Side-chain replacements in a minibinder against NusG

The target, transcription antitermination factor NusG from Bacteroidota, has the sequence: MTTHEGENKSWYAIYVKSRCEKKAWQKLTDKGIECYLPLHEKVRQWSDRKKKVTIPLLPGYLFVHIHPHEMNCTLQTDHVLCFITTAGKASVIRDEEIQTLKRILAPEELTIGLSAEAVAPGQQVEVIAGPLRGMQGELIQLKGKKVVGVHIRQIPYTITVDIPLAHLIVIPNQ

The starting design, a helical minibinder of 76 residues, has the sequence: GEEDEEEEAAIRAQMGRIAEHLLEVLEDDGEDDEDERLEKEGALEVFIQMRELFEEFMPEYAELFERHLEEFLASQ

Predicted structure:
Amino acid sequence: MTTHEGENKSWYAIYVKSRCEKKAWQKLTDKGIECYLPLHEKVRQWSDRKKKVTIPLLPGYLFVHIHPHEMNCTLQTDHVLCFITTAGKASVIRDEEIQTLKRILAPEELTIGLSAEAVAPGQQVEVIAGPLRGMQGELIQLKGKKVVGVHIRQIPYTITVDIPLAHLIVIPNQ
Amino acid sequence: GEEDEEEEAAIRAQMGRIAEHLLEVLEDDGEDDEDERLEKEGALEVFIQMRELFEEFMPEYAELFERHLEEFLASQ
Repeated sequence: MTTHEGENKSWYAIYVKSRCEKKAWQKLTDKGIECYLPLHEKVRQWSDRKKKVTIPLLPGYLFVHIHPHEMNCTLQTDHVLCFITTAGKASVIRDEEIQTLKRILAPEELTIGLSAEAVAPGQQVEVIAGPLRGMQGELIQLKGKKVVGVHIRQIPYTITVDIPLAHLIVIPNQ
Repeated sequence: GEEDEEEEAAIRAQMGRIAEHLLEVLEDDGEDDEDERLEKEGALEVFIQMRELFEEFMPEYAELFERHLEEFLASQ
């Protein structure tokens, strides 16, 4: 159904069955639902050889860009369990958070990690050099090293990116 | 009313599918590695978001997931 004047698609996070993220993505896409599954490459040792694999960055999480009237169709899709909510309502993810994810994952040479640990708020920084120039995040201490953390509200993970300190400037926290 | 009973039955069915998956993740006795820990934390966050619904509609699962949450936090 086309939207009425003023109605727009929004990004939402959904939780899907573990190890079914790609299957859920395919099913949603087949229904014409715009969705984004953040993927990254890892090199795995398999017996006596190495193999590149492409796996979900955020286990169990997928993003959909939908009108509110598409929520039931999304929820009824195979492997989809629920929307991520705040105060009982599906939480809208900001467009810029999705774009930041896409930028982080585009270059293959970046060292990207995931942390589930609660991290004390750090200094806000902006990247002034390199492929992520203009990106903002937090400079955080994780296991003895400083990394740039990017957080999407309502998602329990912090995405970490190794960026040389010389490529960062501190910006005001407000 | 009949509408209330149908709505409650739909909620219980959805809650059941979620609970079944959360249990699979939380009771998987795989290797104790970072990927497993991240999957469990994601599952427990979903439980936390839905704690009151589980307490209302499926209290036995609420007790079970609370124990898993306690064990997870103690292991940190």

The site on NusG combines strand residues, including Tyr15, Tyr61, Leu81, Cys82 and Tyr157, with neighbouring loops. The binder's first helix places Ile18, His21 and Leu22 against the target around Tyr15 and Leu81. Its second helix contributes Leu38, Glu41, Glu45, Val46 and Gln49, which together reach target Tyr15, Thr85, Leu114, Ala116, Pro156 and Tyr157.

All structures and outcomes here are computed, and none has been confirmed by experiment. Each step makes one or more replacements in the binder and is compared with the baseline, the best design up to that point.

The first step changes Glu39 to Leu in the second helix, and the design ranks better. The glutamate only grazes target Ser18 and Pro59, whereas leucine packs against Pro59, whose nonpolar ring plausibly suits a hydrocarbon neighbour. Binder His21 also gains a hydrogen bond to target Ser18. Leu39 enters the baseline.

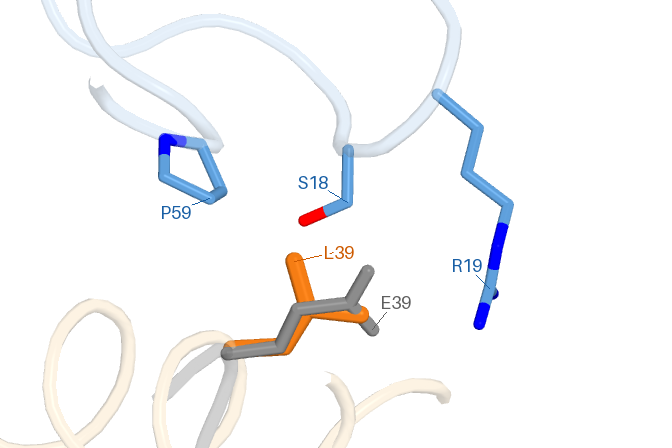
Glu39 to Leu beside target Ser18, Arg19 and Pro59, with the old side chain gray, the new one orange and target residues blue. Only one of the repeated predictions is pictured each time, with dashes for its possible hydrogen bonds; only those that persist from model to model count as bonds in the text.

Changing the adjacent Leu38 to Val is predicted to be severely damaging. Leucine rests on target Leu114, Ala116 and Tyr157, and its backbone hydrogen bonds to Tyr157. The variant has no reliable bound structure. Valine is also hydrophobic, but it is shorter and branches next to the backbone, so it may fail to fill the same space.

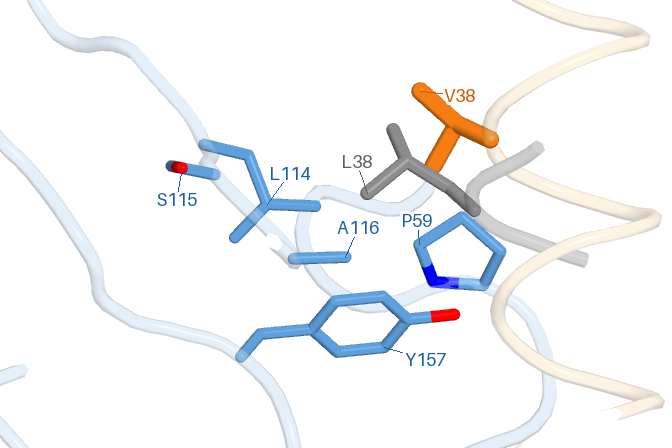
Leu38 to Val near target Leu114, Ala116 and Tyr157.

With Gln49 to Asp, further along the second helix, the design ranks worse. Glutamine hydrogen bonds to the backbone of target Phe83 and Thr85, while the variant's placement is uncertain. Aspartate has less reach and cannot donate a hydrogen bond, either of which could matter here.

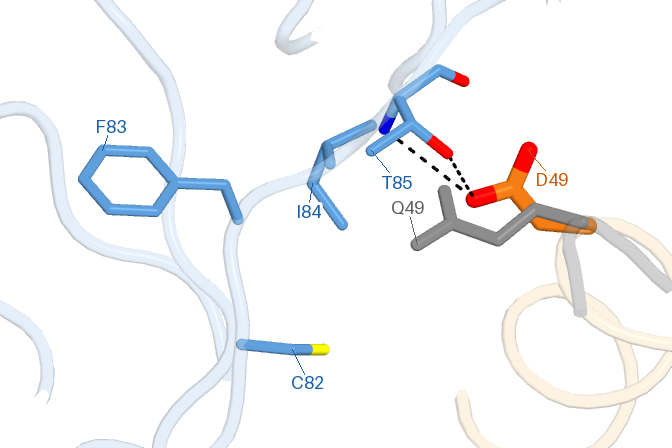
Gln49 to Asp beside target Phe83, Ile84 and Thr85.

The next step combines Gln14 to Met, Val25 to Ser, Leu38 to Ser and Val46 to Tyr, and ranks far worse. In the baseline, Gln14 and Val25 of the first helix touch the target lightly, Leu38 fills its hydrophobic patch, and Val46 lies against target Tyr15. No dependable complex emerges. Lost packing at 38 and crowding at 46 are both plausible, but the effects cannot be separated.

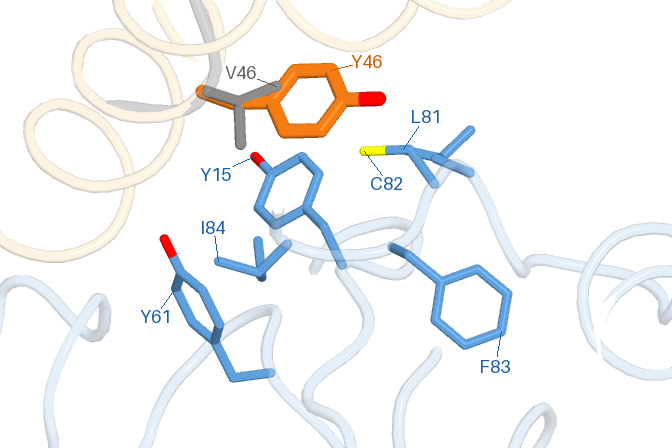
Val46 to Tyr near target Tyr15, Tyr61 and Cys82, with the variant superimposed on the baseline pose.

Ala43 to Leu also ranks far worse. This second-helix alanine just brushes target Tyr15, and with leucine the binder cannot be placed with confidence. A light contact need not mean spare room, and the larger side chain may disturb the fit.

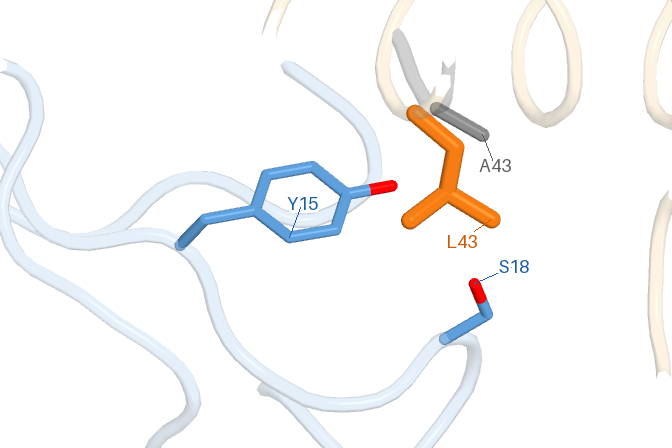
Ala43 to Leu near target Tyr15 and Ser18.

One position earlier, Gly42 to Asp is predicted to be highly damaging. Glycine lies close to target Tyr15, Tyr61, Pro156 and Tyr157, and the variant yields no trustworthy arrangement. Aspartate would probably bury a charge among these rings, at the cost of shedding its water.

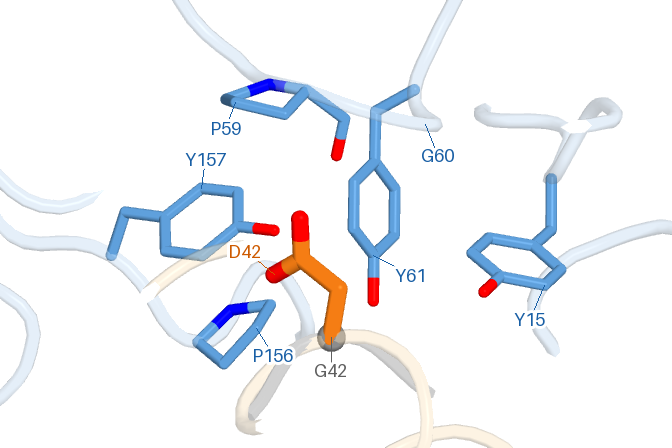
Gly42 to Asp among target Tyr15, Tyr61, Pro156 and Tyr157, with the variant superimposed on the baseline pose.

Gln76 to Tyr, at the binder's C terminus, is predicted to be tolerated, with essentially no change in rank. Neither residue makes a lasting contact with the target. The baseline keeps glutamine.

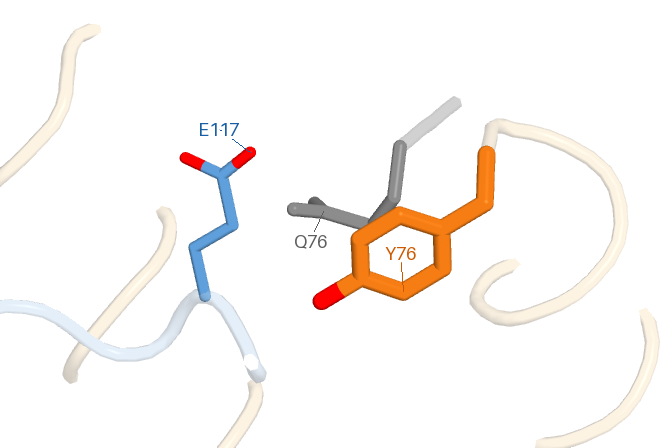
Gln76 to Tyr, with target Glu117.

Together, Ile18 to Trp, Asp28 to His, Glu41 to Asp and Gln49 to Lys rank far worse. Baseline Ile18 packs against target Leu81 and Cys82, the loop residue Asp28 skims target Arg19, and Glu41 rests on target Ala116 and Pro156. Gln49 supplies its hydrogen bonds to the target backbone. The variant's binding mode is unresolved. Tryptophan's bulk or the loss of the glutamine amide could contribute, though neither is isolated.

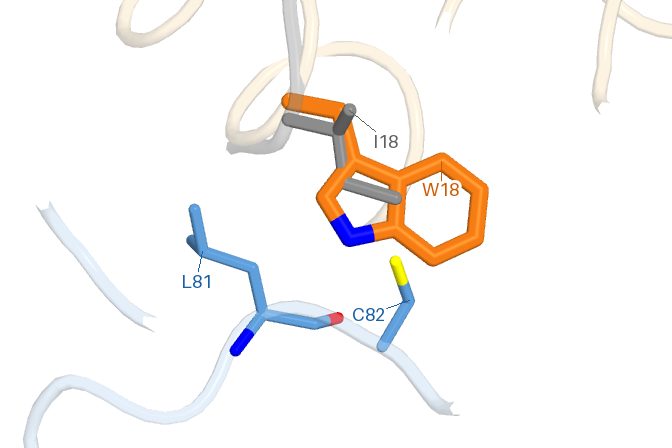
Ile18 to Trp beside target Leu81 and Cys82, with the variant superimposed on the baseline pose.

Replacing His21 with Ile in the first helix is predicted to be very damaging. Histidine fits against target Tyr15, Lys17, Ser18 and Leu81, hydrogen bonding to both the backbone and side chain of Ser18. Isoleucine offers neither a flat ring nor polar side-chain atoms, which may explain why no convincing complex forms in the model.

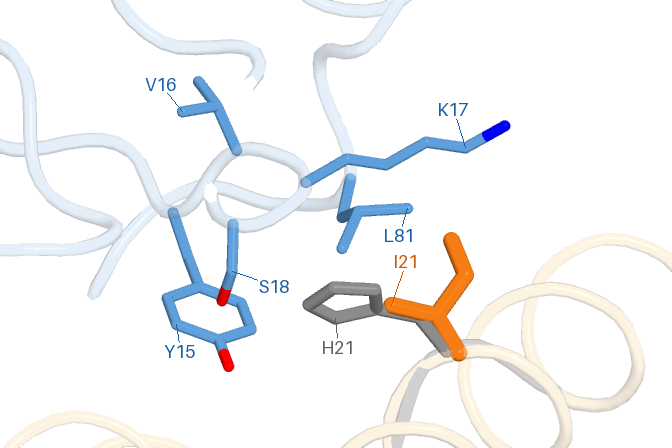
His21 to Ile near target Tyr15, Lys17, Ser18 and Leu81, with the variant superimposed on the baseline pose.

A step joining Leu22 to Gln, Leu38 to Tyr, Glu41 to Tyr and Gln49 to Met ranks far worse. It makes a residue that packs on target Tyr15 polar, puts large rings near target Ala116, and removes the amide facing target Phe83 and Thr85. The predicted structure is too uncertain to show which change matters most.

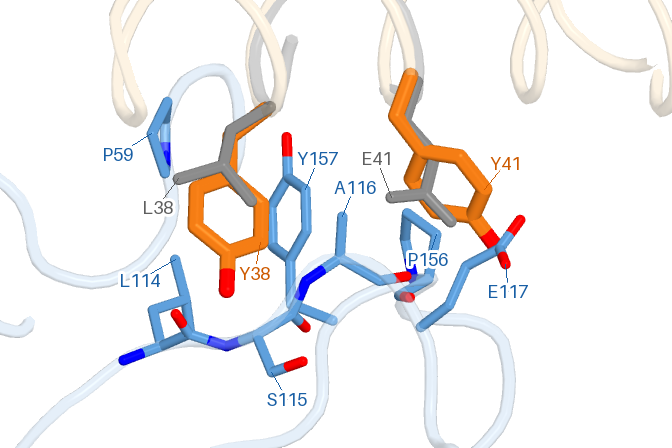
Leu38 to Tyr and Glu41 to Tyr near target Leu114, Ala116, Pro156 and Tyr157, with the variant superimposed on the baseline pose.

Asp35 to Glu, Glu41 to Met, Ala43 to Thr and Glu45 to Asp, all in the second helix, leave the rank about level. Glu35 keeps the salt bridge to target Arg44 but loses that to Lys42. Met41 extends its packing to target Tyr157, Thr43 hydrogen bonds to target Tyr15, and Asp45 stays against target Pro156. Position 43 can therefore hold a modestly larger residue, at least in this company. The new contacts bring no net gain, and the baseline stands.

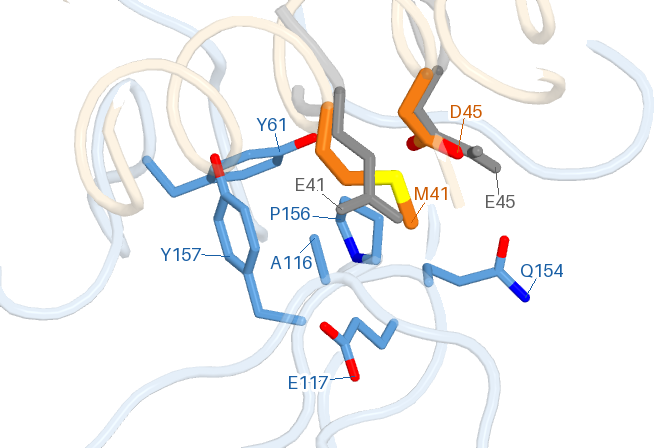
Glu41 to Met and Glu45 to Asp near target Ala116, Pro156 and Tyr157.

Gln14 to Leu ranks far worse. Glutamine makes only glancing contact with target Leu75, Leu81 and Cys82, yet the variant has no well-defined position on the target. These contacts do not explain the loss, since such neighbours would seem to suit leucine.

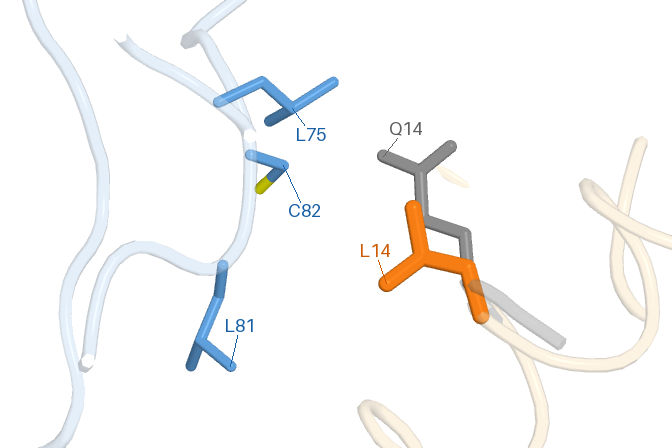
Gln14 to Leu near target Leu75, Leu81 and Cys82, with the variant superimposed on the baseline pose.

Glu45 to His is predicted to be strongly advantageous. Like glutamate, histidine packs against target Pro156, but it adds a hydrogen bond to the backbone of target Gln154. A ring that can both cover proline and donate a hydrogen bond probably suits this spot better than a carboxylate. His45 joins Leu39 in the baseline.

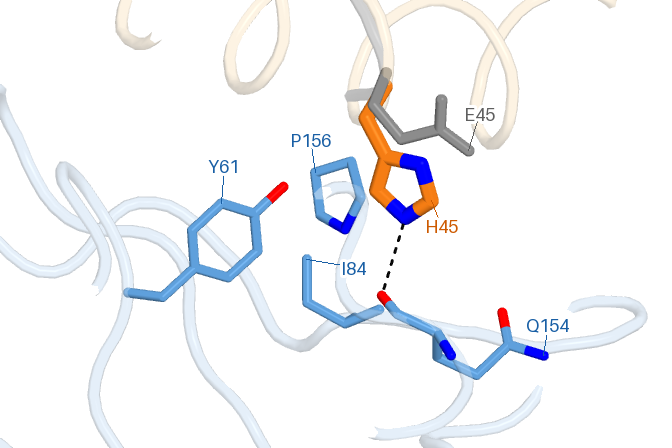
Glu45 to His near target Tyr61, Gln154 and Pro156.

The combination of Asp35 to Glu, Glu41 to Gln, Met50 to Phe and Glu71 to Ala ranks better. Gln41 remains against target Ala116 and, with less packing overall, hydrogen bonds to the backbone of target Pro156. Phe50 reaches target Cys82, where methionine had no steady contact, and Gln49 gains a hydrogen bond to target Thr85. Meanwhile, position 35 gives up its salt bridges, binder Ile18 and Leu22 lose their packing, and position 71 in the third helix stays off the interface. No single replacement can be credited, and all four are carried forward.

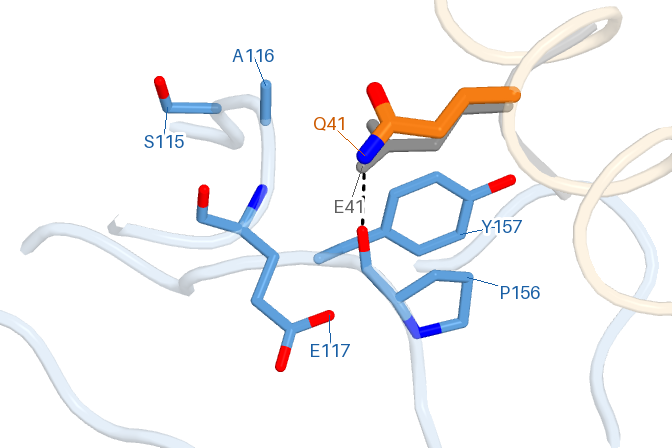
Glu41 to Gln beside target Ala116, Pro156 and Tyr157.

When Val25 to Asn, Leu39 to His, Gly42 to Val and His45 to Asp are made together, the design ranks worse. Asn25 remains peripheral, His39 hydrogen bonds to target Ser18 and packs on Arg19 and Pro59, and Val42 meets target Tyr15, Tyr61 and Tyr157. However, His45's contacts with target Tyr61 and Pro156 give way to a hydrogen bond from Asp45 to target Tyr157. Binder Leu38 also loses its backbone hydrogen bond, and Gln41 leaves target Ala116. The helix may have shifted, although position 42 evidently can accommodate a nonpolar side chain.

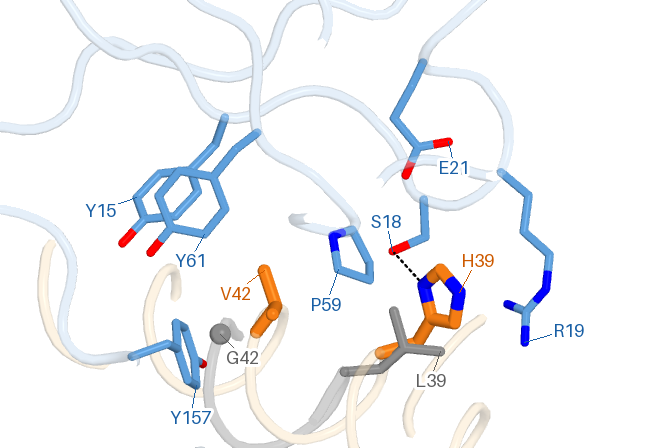
Gly42 to Val and Leu39 to His near target Tyr15, Ser18, Arg19, Pro59, Tyr61 and Tyr157.

Val46 to Ile is predicted to be tolerated, ranking about the same. Isoleucine preserves the packing on target Tyr15 and also reaches Cys82. There seems to be room for the extra carbon but little reward, so valine stays.

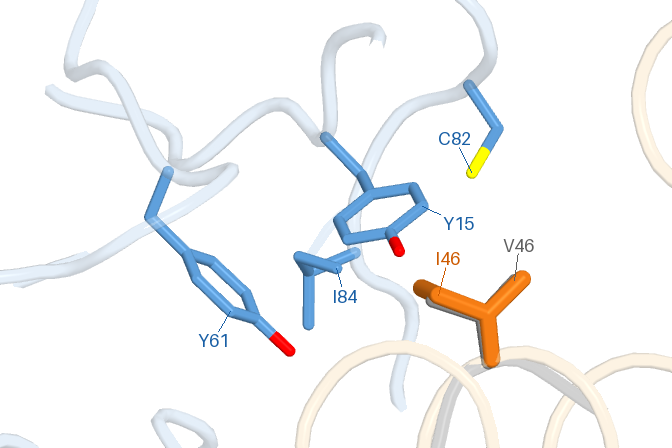
Val46 to Ile near target Tyr15 and Cys82.

Asp28 to Ala makes no appreciable difference to the rank and is not retained. In this baseline the loop position has no persistent target contact with either side chain.

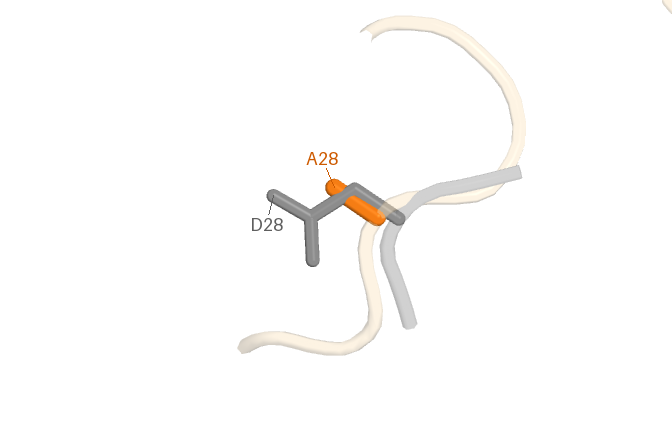
Asp28 to Ala, with no target residue close enough to be drawn.

With His21 to Asp, the design ranks worse. Aspartate retains the hydrogen bond to target Tyr15 and the contacts with Lys17 and Leu81, and it bonds to the Ser18 backbone. It loses histidine's packing against Tyr15 and Ser18. Taken with the isoleucine result, this suggests that the position needs both polarity and the ring's shape.

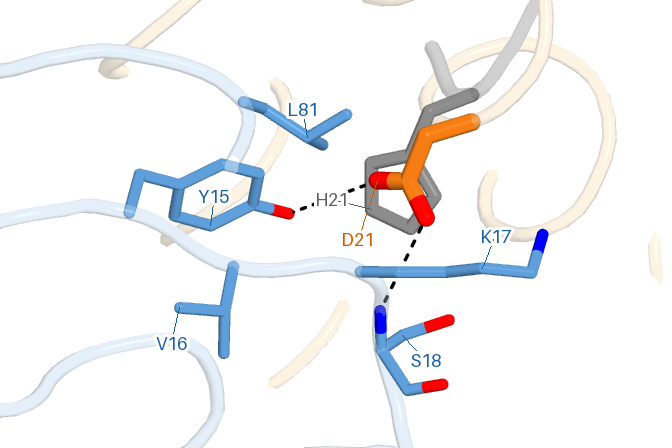
His21 to Asp near target Tyr15, Lys17, Ser18 and Leu81.

The best design overall carries Glu35, Leu39, Gln41, His45, Phe50 and Ala71. It ranks far better than the start, and its interface is predicted with confidence. Its sequence is: GEEDEEEEAAIRAQMGRIAEHLLEVLEDDGEDDEEERLLKQGALHVFIQFRELFEEFMPEYAELFERHLEAFLASQ

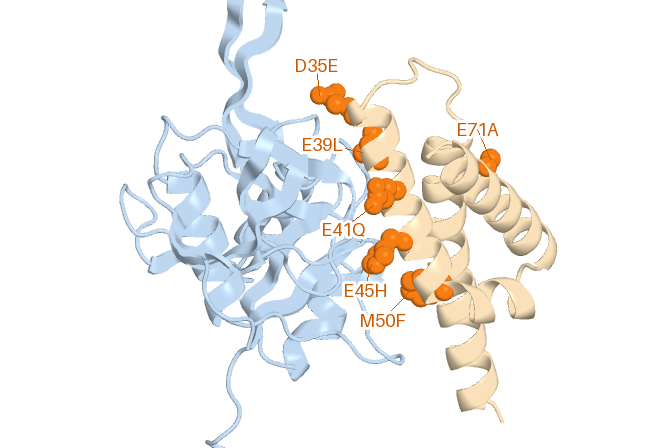
The final complex, with the target pale blue, the binder pale orange and the side chains that differ from the start as orange spheres.

For this target, the predictions favor two helices that pair snug packing with hydrogen bonds, many of them to the target backbone. On the first helix, they favor His21 against target Tyr15, Lys17, Ser18 and Leu81, and Gln14, which in the final model bonds to the Leu81 backbone. On the second, they favor Leu38 on target Leu114 and Tyr157, His45 at target Tyr61 and Pro156, valine or isoleucine at 46 on target Tyr15, and Gln49 along target Phe83 to Thr85. Leucine is preferred to glutamate at 39, near target Pro59. Gln41 and Phe50 add contacts but are supported only as part of a group, and binder Glu36 forms a salt bridge with target Arg19 whose value is untested.

The predictions disfavor aspartate at 21, 42 or 49, leucine at 14 or 43, isoleucine at 21, and shortening Leu38 to valine. The replacements tried alone at 28 and 76, which lack steady target contacts, offer no predicted benefit.